User: My target is the HPt domain-containing protein from Aureimonas: MAAIAPHVLDATPAKEGAAHLCPSRGRPIDLVHLTRQTLGDLALEREVLGLMQRQILAVADRLDLATEAERRQIAHALKGTARNVGAFALSAAAEALETVPGSLPACGALKAEMRRASVFIRSLGG

My starting minibinder is: MKLLTFEELNGKYKSFEEAAKDRKKYYRSQGVTDPKKFKVLFNVIKDAFGDDDDELVEELLKL

This is the structural model for those sequences.
């Protein structure tokens, strides 16, 4: 009777509540960075995020119609703003477009990151 | 070229300096007195106006 039940390499099926598995890898904004920059002041965090979202919305239509010089200027501003608030993927996409302003793929990638950041910001304030 | 995103969204300010001074005044009236708390806000406003004057940011933080 002393069966040693071979515990197959127990693939413990644990767990539900794993929705947080990749919060920093897929997240458009590093809120730990932003909280550090504002020393924990929530009103300042909300204003900074609101300013970035308004800038995103204000320039979203302009990228498609912009000259290369205008795309460079828009990308430069977004790069700086995004880096300051902790939107590092958005900042990297902006830098790519700033480097090659005629690149349709870089412009499309920047627009995608702008949408991700804007949706994320709405989810925080909403 | 100056990006007008902040001015267009708010319609209030004509320059980074004007915006930064007013936002600092507002937050100080709400009890926020530590100037270090404003650094990210000032940099975001500066970038929204297309301003590259990092020394002015530091000056405004000290006022």
């Amino acid at each position: 009777m002393a069966a040693i039940a071979p515990h197959v390499l127990d693939a413990t099926p644990a767990k539900e509540g794993a929705a947080h598995l990749c919060p920093s890898r897929g997240r458009p904004i590093d809120l730990v960075h932003l909280t550090r920059q504002t020393l924990g002041d929530l009103a300042l965090e909300r204003e900074v995020l609101g300013l970035m979202q308004r800038q995103i919305l204000a320039v979203a239509d302009r990228l498609d119609l912009a000259t290369e010089a205008e795309r460079r200027q828009i990308a430069h501003a977004l790069k700086g703003t995004a880096r300051n608030v902790g939107a590092f993927a958005l900042s990297a996409a902006a830098e790519a477009l700033e480097t090659v302003p005629g690149s349709l793929p870089a412009c499309g990638a920047l627009k995608a990151e702008m949408r991700r950041a804007s949706v994320f910001i709405r989810s925080l304030g909403g | 070229m100056k990006l007008l995103t902040f001015e267009e969204l708010n319609g209030k300010y004509k320059s980074f300096e004007e915006a930064a001074k007013d936002r600092k005044k507002y937050y100080r009236s709400q009890g926020v007195t530590d100037p270090k708390k404003f650094k990210v806000l000032f940099n975001v406003i500066k970038d929204a106006f297309g301003d590259d004057d990092d020394e002015l940011v530091e000056e405004l933080l000290k006022l």

Model: Every structure and effect on binding described here comes from computation, not experiment.

User: Verdict on mutating the binder's tyrosine 27 to asparagine, lysine 37 to arginine and aspartate 52 to arginine?

Model: Strongly detrimental, as predicted. Originally, Tyr27 hydrogen-bonds to target Glu47 and the Ala43 backbone, Lys37 forms a salt bridge with target Asp41, and Asp52 grazes target His76. The variant cannot be placed reliably, so its contacts are unknown, though asparagine may be too short to replace tyrosine.

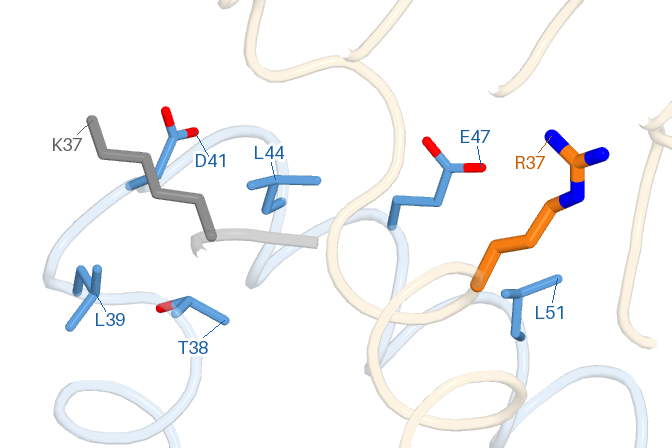
Lysine 37 to arginine, overlaid on the earlier pose near target Leu39 and Asp41, with the old side chain gray, the new orange and target residues blue. Each close-up shows one of several predicted models, with close polar atoms joined by dashes; the text goes by what most predictions agree on, which may be fewer bonds.

User: Is changing methionine 1 to phenylalanine, phenylalanine 38 to isoleucine and leucine 41 to glutamine harmful or helpful?

Model: Harmful, the model predicts. Binder Met1 originally touches target Gln73, Phe38 has no steady partner, and Leu41 nestles against target Leu44, Glu47 and Val48. Polar glutamine may suit that largely greasy patch poorly, but no trustworthy pose emerges.

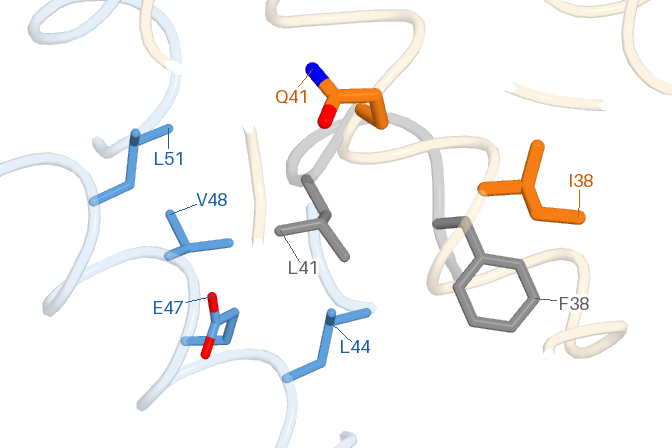
Leucine 41 to glutamine and phenylalanine 38 to isoleucine, with target Leu44 and Val48.

User: With leucine 3 to isoleucine, phenylalanine 6 to leucine and arginine 23 to glutamine, does the binder become less sticky?

Model: Yes, it is predicted to be less sticky. Leu3 starts with only marginal contact, but Phe6 rests on target Leu51 and Arg23 pairs with target Glu47. Neutral glutamine cannot keep that salt bridge, a plausible cost, although the new arrangement is uncertain.

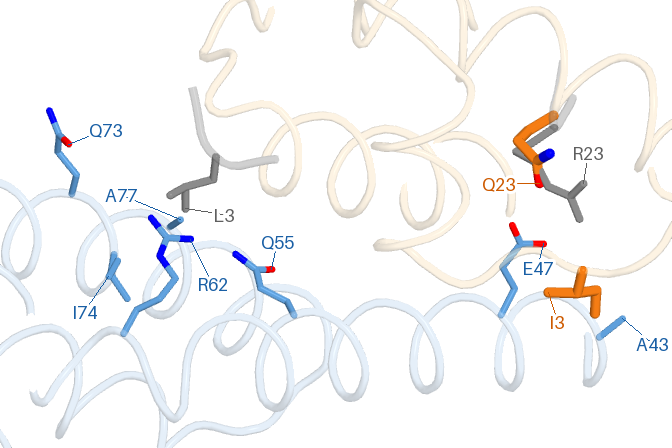
Leucine 3 to isoleucine and arginine 23 to glutamine, overlaid on the earlier pose with target Ile74 and Glu47.

User: I'm deciding whether to order the aspartate 47 to asparagine variant. Does it bind better or worse?

Model: Better; predicted binding improves, making this the current lead. On the binder's third helix, Asp47 touches target Gly80 and hydrogen-bonds to Asn84 and the Thr81 backbone. Asn47 instead lies against target Ala77 and Gly80, while binder Met1 leaves target Gln73. Gaining despite lost hydrogen bonds suggests this patch prefers an uncharged neighbour.

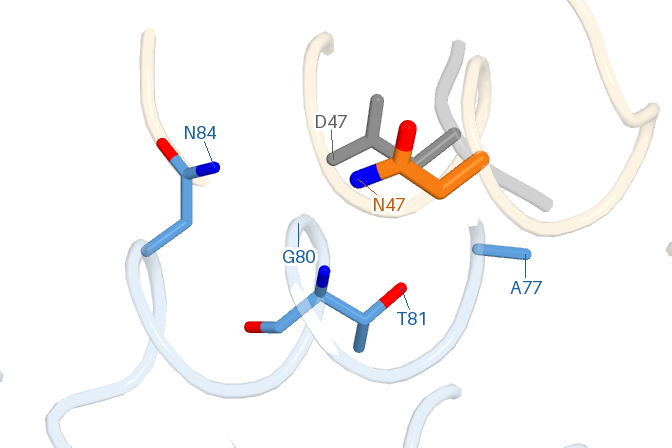
Aspartate 47 to asparagine, with target Ala77, Gly80, Thr81 and Asn84.

User: In the model, do phenylalanine 6 to arginine and asparagine 47 to glycine tighten or loosen the complex?

Model: Neither; modelled binding is about the same, so the lead stays. Arg6 loses target Leu51, Gly47 makes only glancing contact, and binder Lys37 loses its salt bridge. New contacts may compensate: binder Met1 reaches target Gln73, and binder Leu3 reaches target Gln55 and Val59.

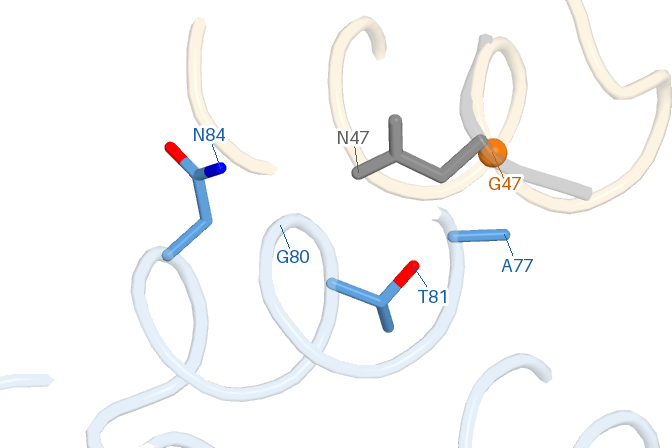
Asparagine 47 to glycine, with target Ala77 and Gly80.

User: Do phenylalanine 6 to tyrosine, lysine 12 to glutamate and arginine 23 to alanine compromise binding relative to the current lead?

Model: Yes, they compromise predicted binding. Ala23 loses the salt bridge to target Glu47, Tyr6 leaves target Leu51 and only brushes Arg54, and position 12 has no steady partner either way. The binder shifts, pulling its Tyr27 off target Ala43 and Leu44. Contacts gained along its third helix apparently fail to compensate.

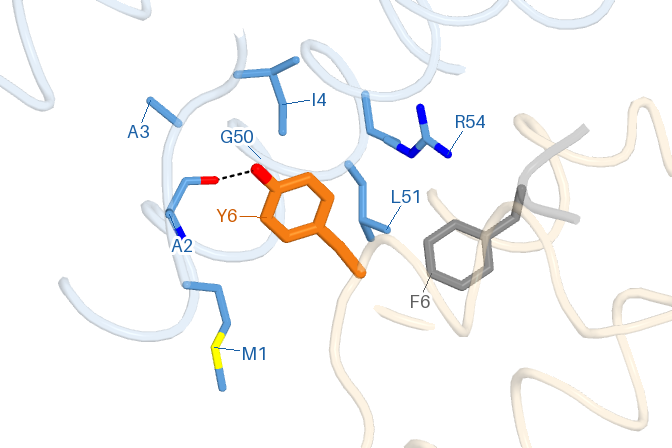
Phenylalanine 6 to tyrosine near target Leu51 and Arg54, with the old binder overlaid on the new pose.

User: Verdict on leucine 9 to lysine, lysine 36 to tyrosine and leucine 41 to alanine?

Model: Severely detrimental in the prediction, with no dependable pose. Leu9 lies against target Arg54, which could repel lysine, and alanine probably underfills Leu41's place beside target Leu44 and Val48. Lys36 only skims target Gln37 to begin with.

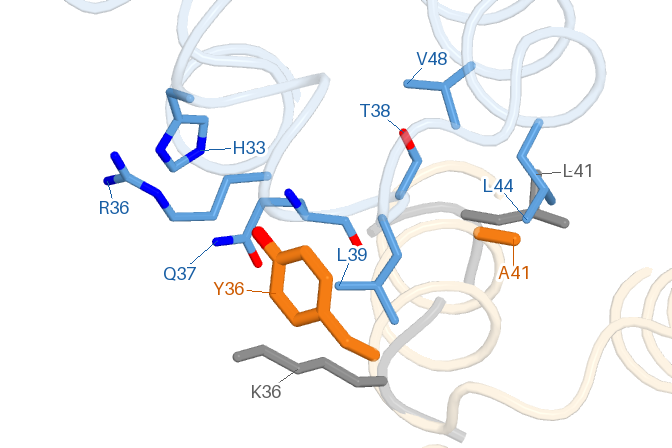
Leucine 41 to alanine and lysine 36 to tyrosine, overlaid on the earlier pose with target Gln37, Leu44 and Val48.

User: Are tyrosine 27 to phenylalanine and leucine 41 to phenylalanine harmful or helpful?

Model: Predicted to be harmful. Phe27 keeps the ring's packing but loses the hydrogen bonds to target Ala43 and Glu47. Phe41 additionally reaches target Leu51, which binder Phe6 leaves, and binder Leu9 gains a backbone hydrogen bond to target Arg54. The missing hydroxyl, the added bulk or both could be responsible.

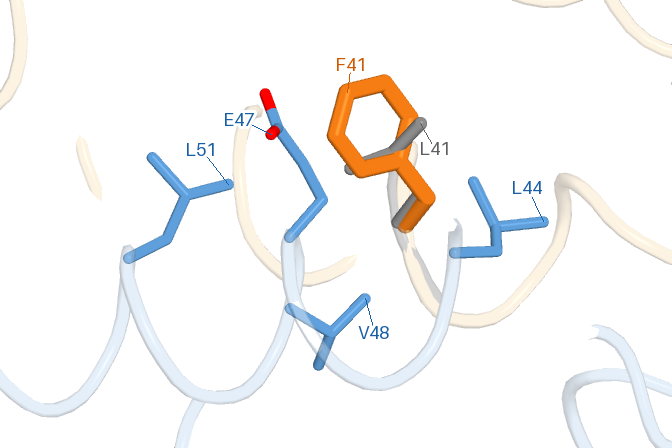
Leucine 41 to phenylalanine, with target Leu44, Val48 and Leu51.

User: With methionine 1 to alanine, phenylalanine 38 to isoleucine and valine 40 to alanine, is the binder less sticky?

Model: Yes, less sticky in the model, and it sits differently. Position 40 trades target Gln37, Val48 and Asn84 for Thr38 and Leu39. Position 1 leaves target Glu70 and grazes Glu47, while position 38 still lacks a steady partner. Valine's branched side chain may help seat the helix.

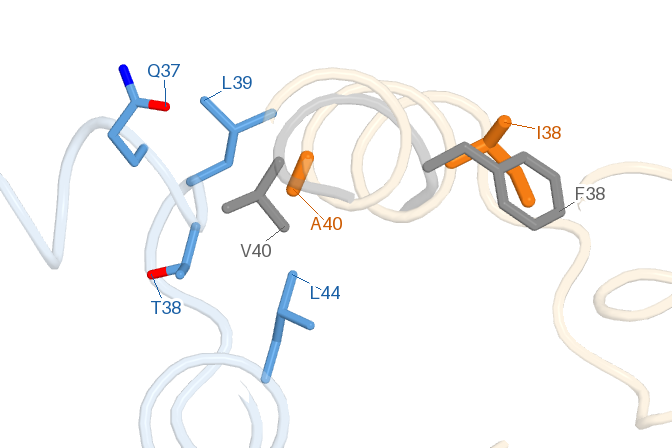
Valine 40 to alanine and phenylalanine 38 to isoleucine near target Thr38 and Leu39, with the old binder overlaid on the new pose.

User: I might order leucine 3 to lysine, leucine 4 to aspartate and leucine 9 to serine. Better or worse than the current lead?

Model: Neither; predicted binding is similar, and the lead stands. The leucines' respective contacts with target Ile74, Ala58 and Arg54 vanish, while binder Glu7 picks up Arg54. Those leucine contacts therefore seem dispensable.

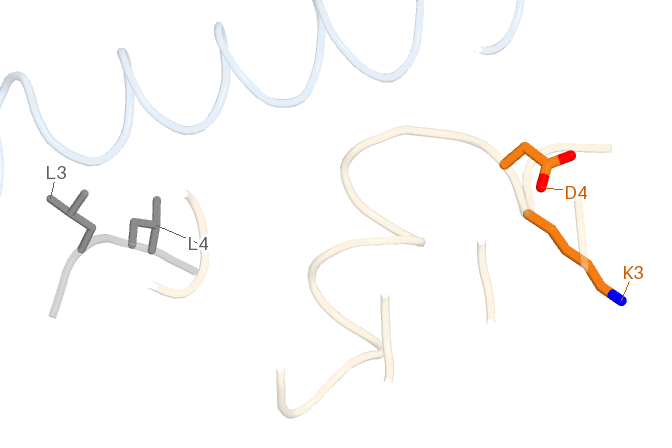
Leucine 3 to lysine and leucine 4 to aspartate, with the old binder overlaid on the new pose.

User: Do tyrosine 27 to serine, lysine 37 to arginine and valine 40 to alanine tighten or loosen the complex?

Model: They greatly loosen the modelled complex, leaving no reliable placement. Serine probably cannot reproduce Tyr27's hold on target Ala43, Leu44 and Glu47, and alanine offers target Val48 less surface. Arginine keeps the charge, but whether it still meets target Asp41 is unknown.

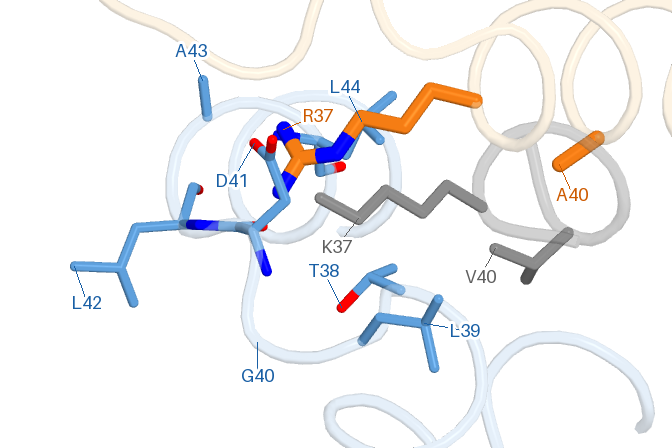
Lysine 37 to arginine and valine 40 to alanine, overlaid on the earlier pose with target Leu39 and Asp41.

User: Do tyrosine 27 to tryptophan, valine 40 to alanine and valine 44 to arginine compromise binding?

Model: Yes, predicted binding falls sharply, and the pose is unresolved. Val44 fits against target Leu51 and Thr81, where a long, charged arginine may be hard to accommodate. Tryptophan also lacks tyrosine's hydroxyl, and position 40 shrinks, so blame cannot be assigned.

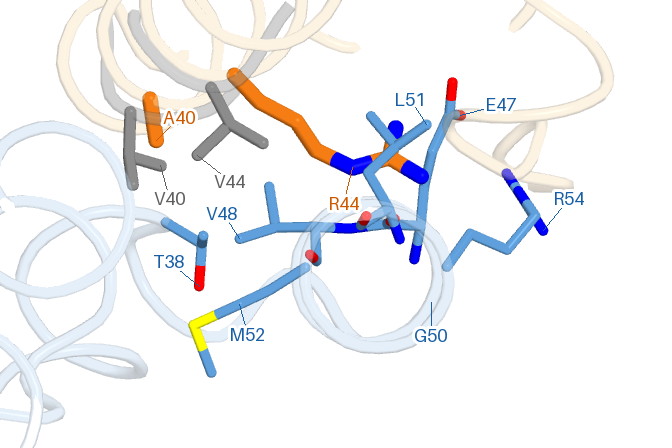
Valine 44 to arginine and valine 40 to alanine, overlaid on the earlier pose with target Val48 and Leu51.

User: Verdict on methionine 1 to arginine, leucine 3 to glutamine and tyrosine 27 to arginine?

Model: Predicted to be highly detrimental. In the lead, Met1 and Leu3 touch target Glu70 and Ile74, respectively. Arg27 could in principle pair with target Glu47, but no convincing pose appears, perhaps because charge cannot replace the ring's packing.

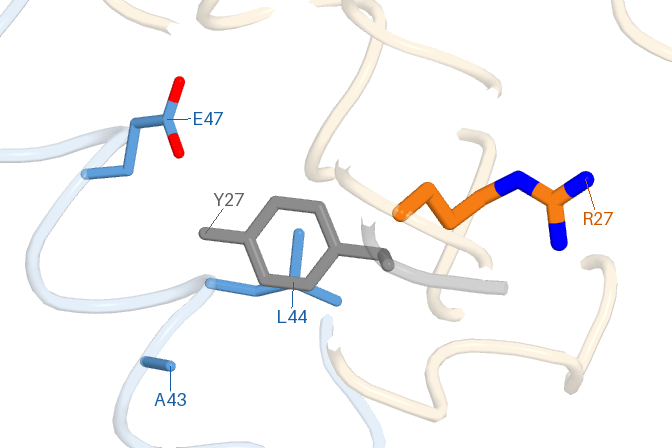
Tyrosine 27 to arginine, overlaid on the earlier pose with target Ala43, Leu44 and Glu47.

User: Are leucine 4 to glutamate, serine 15 to threonine and lysine 36 to arginine harmful or helpful?

Model: Helpful in the prediction, and all three enter the lead. Where Lys36 skims target Gln37, Arg36 leans on target Leu39, possibly covering it with its long side chain. Glu4 gives up target Ala58, position 15 stays without steady contact, and binder Met1 regains target Gln73. No single mutation can take the credit.

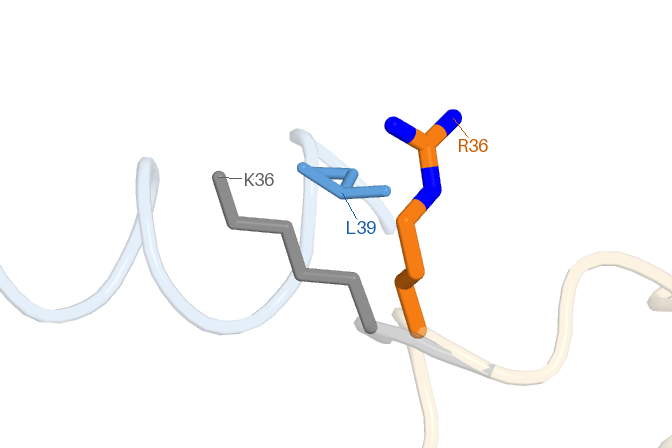
Lysine 36 to arginine, with target Leu39.

User: With glutamate 7 to histidine and aspartate 51 to threonine, does the binder become less sticky?

Model: No, it is predicted to become stickier, and both carry forward. Neither loop position steadily touches the target before or after, so their own contacts don't explain it. Neighbouring binder Asp52 now meets target His76, hinting at an indirect effect.

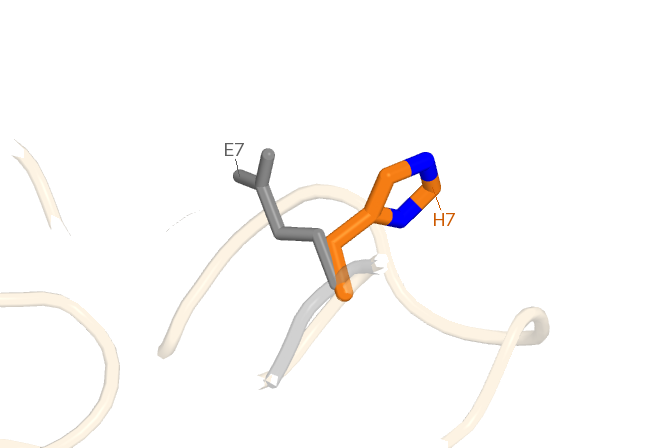
Glutamate 7 to histidine, with no target residue close enough to draw.

User: Before I order leucine 3 to phenylalanine, leucine 41 to methionine and asparagine 47 to tyrosine, does that variant bind better or worse?

Model: Better; computed binding improves, and it becomes the current lead. Position 3 moves from target Ala77 to Gln73 and Ile74. Tyr47 keeps target Ala77 and Gly80, small residues that may leave room for a flat ring. Met41 retains target Leu44 and Glu47 but releases Val48. Binder Ile45 gains target Leu51, while binder Tyr27 loses its hydrogen bond to target Ala43. The gain belongs to the combination.

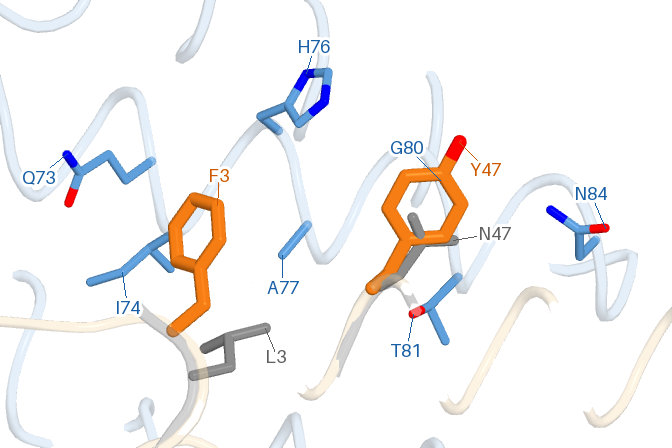
Asparagine 47 to tyrosine and leucine 3 to phenylalanine, with target Gln73, Ile74, Ala77 and Gly80.

User: Do tyrosine 47 to asparagine and alanine 48 to tyrosine tighten or loosen the complex?

Model: They loosen the modelled complex considerably, so neither is kept. Asn47 retains target Ala77 and Gly80 and adds Thr81, while position 48 swaps target Gln55 for Arg54. Since earlier leads tolerate Asn47, bulk at 48 is suspect, though losing the Tyr47 ring may also matter.

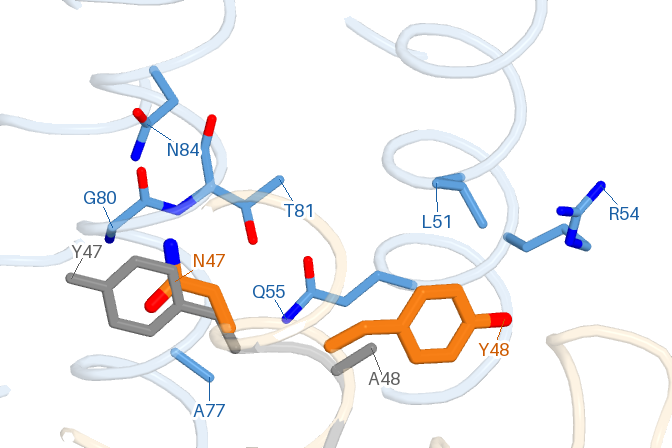
Tyrosine 47 to asparagine and alanine 48 to tyrosine, with target Arg54, Gln55, Ala77 and Gly80.

User: Which design is best overall?

Model: The current lead, predicted to bind far better than the start, with a confidently modelled interface. It carries Phe3, Glu4, His7, Thr15, Arg36, Met41, Tyr47 and Thr51: MKFETFHELNGKYKTFEEAAKDRKKYYRSQGVTDPRKFKVMFNVIKYAFGTDDDELVEELLKL

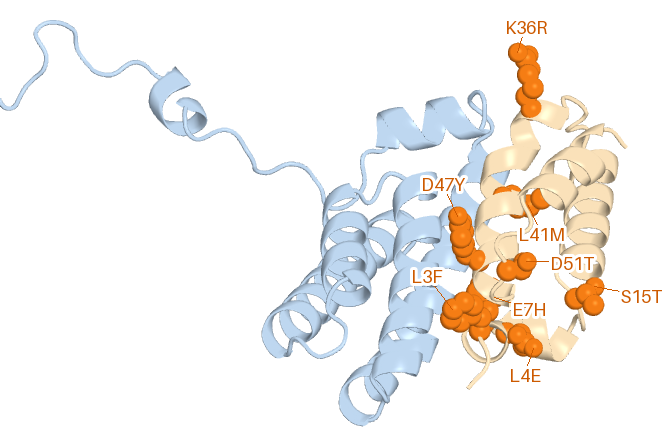
The final complex, with the target pale blue, the binder pale orange and side chains that differ from the start as orange spheres.

User: What does this target want from a binder?

Model: On the binder's second helix, the predictions favor Tyr27, offering a ring to target Ala43 and Leu44 and a hydrogen bond to Glu47, alongside a positive Arg23 for that same glutamate. Every variant replacing either fares worse, though always with other mutations present.

On the third helix, they favor medium-sized hydrophobic residues (Val40, leucine or methionine at 41, Val44 and Ile45) across target Leu44, Val48 and Leu51. Binder Arg36 and Lys37 cover target Leu39, with the lysine also pairing with target Asp41. Binder position 47 does better uncharged against target Ala77 and Gly80: asparagine is the only isolated gain, and tyrosine features in the best design. The N-terminal segment is more forgiving.

The predictions argue against aspartate at 47 and, less certainly because the mutations come in groups, against replacing Arg23 or Tyr27, shrinking Val40, putting a tiny, polar or aromatic residue at 41, or introducing arginine at 44 or bulk at 48.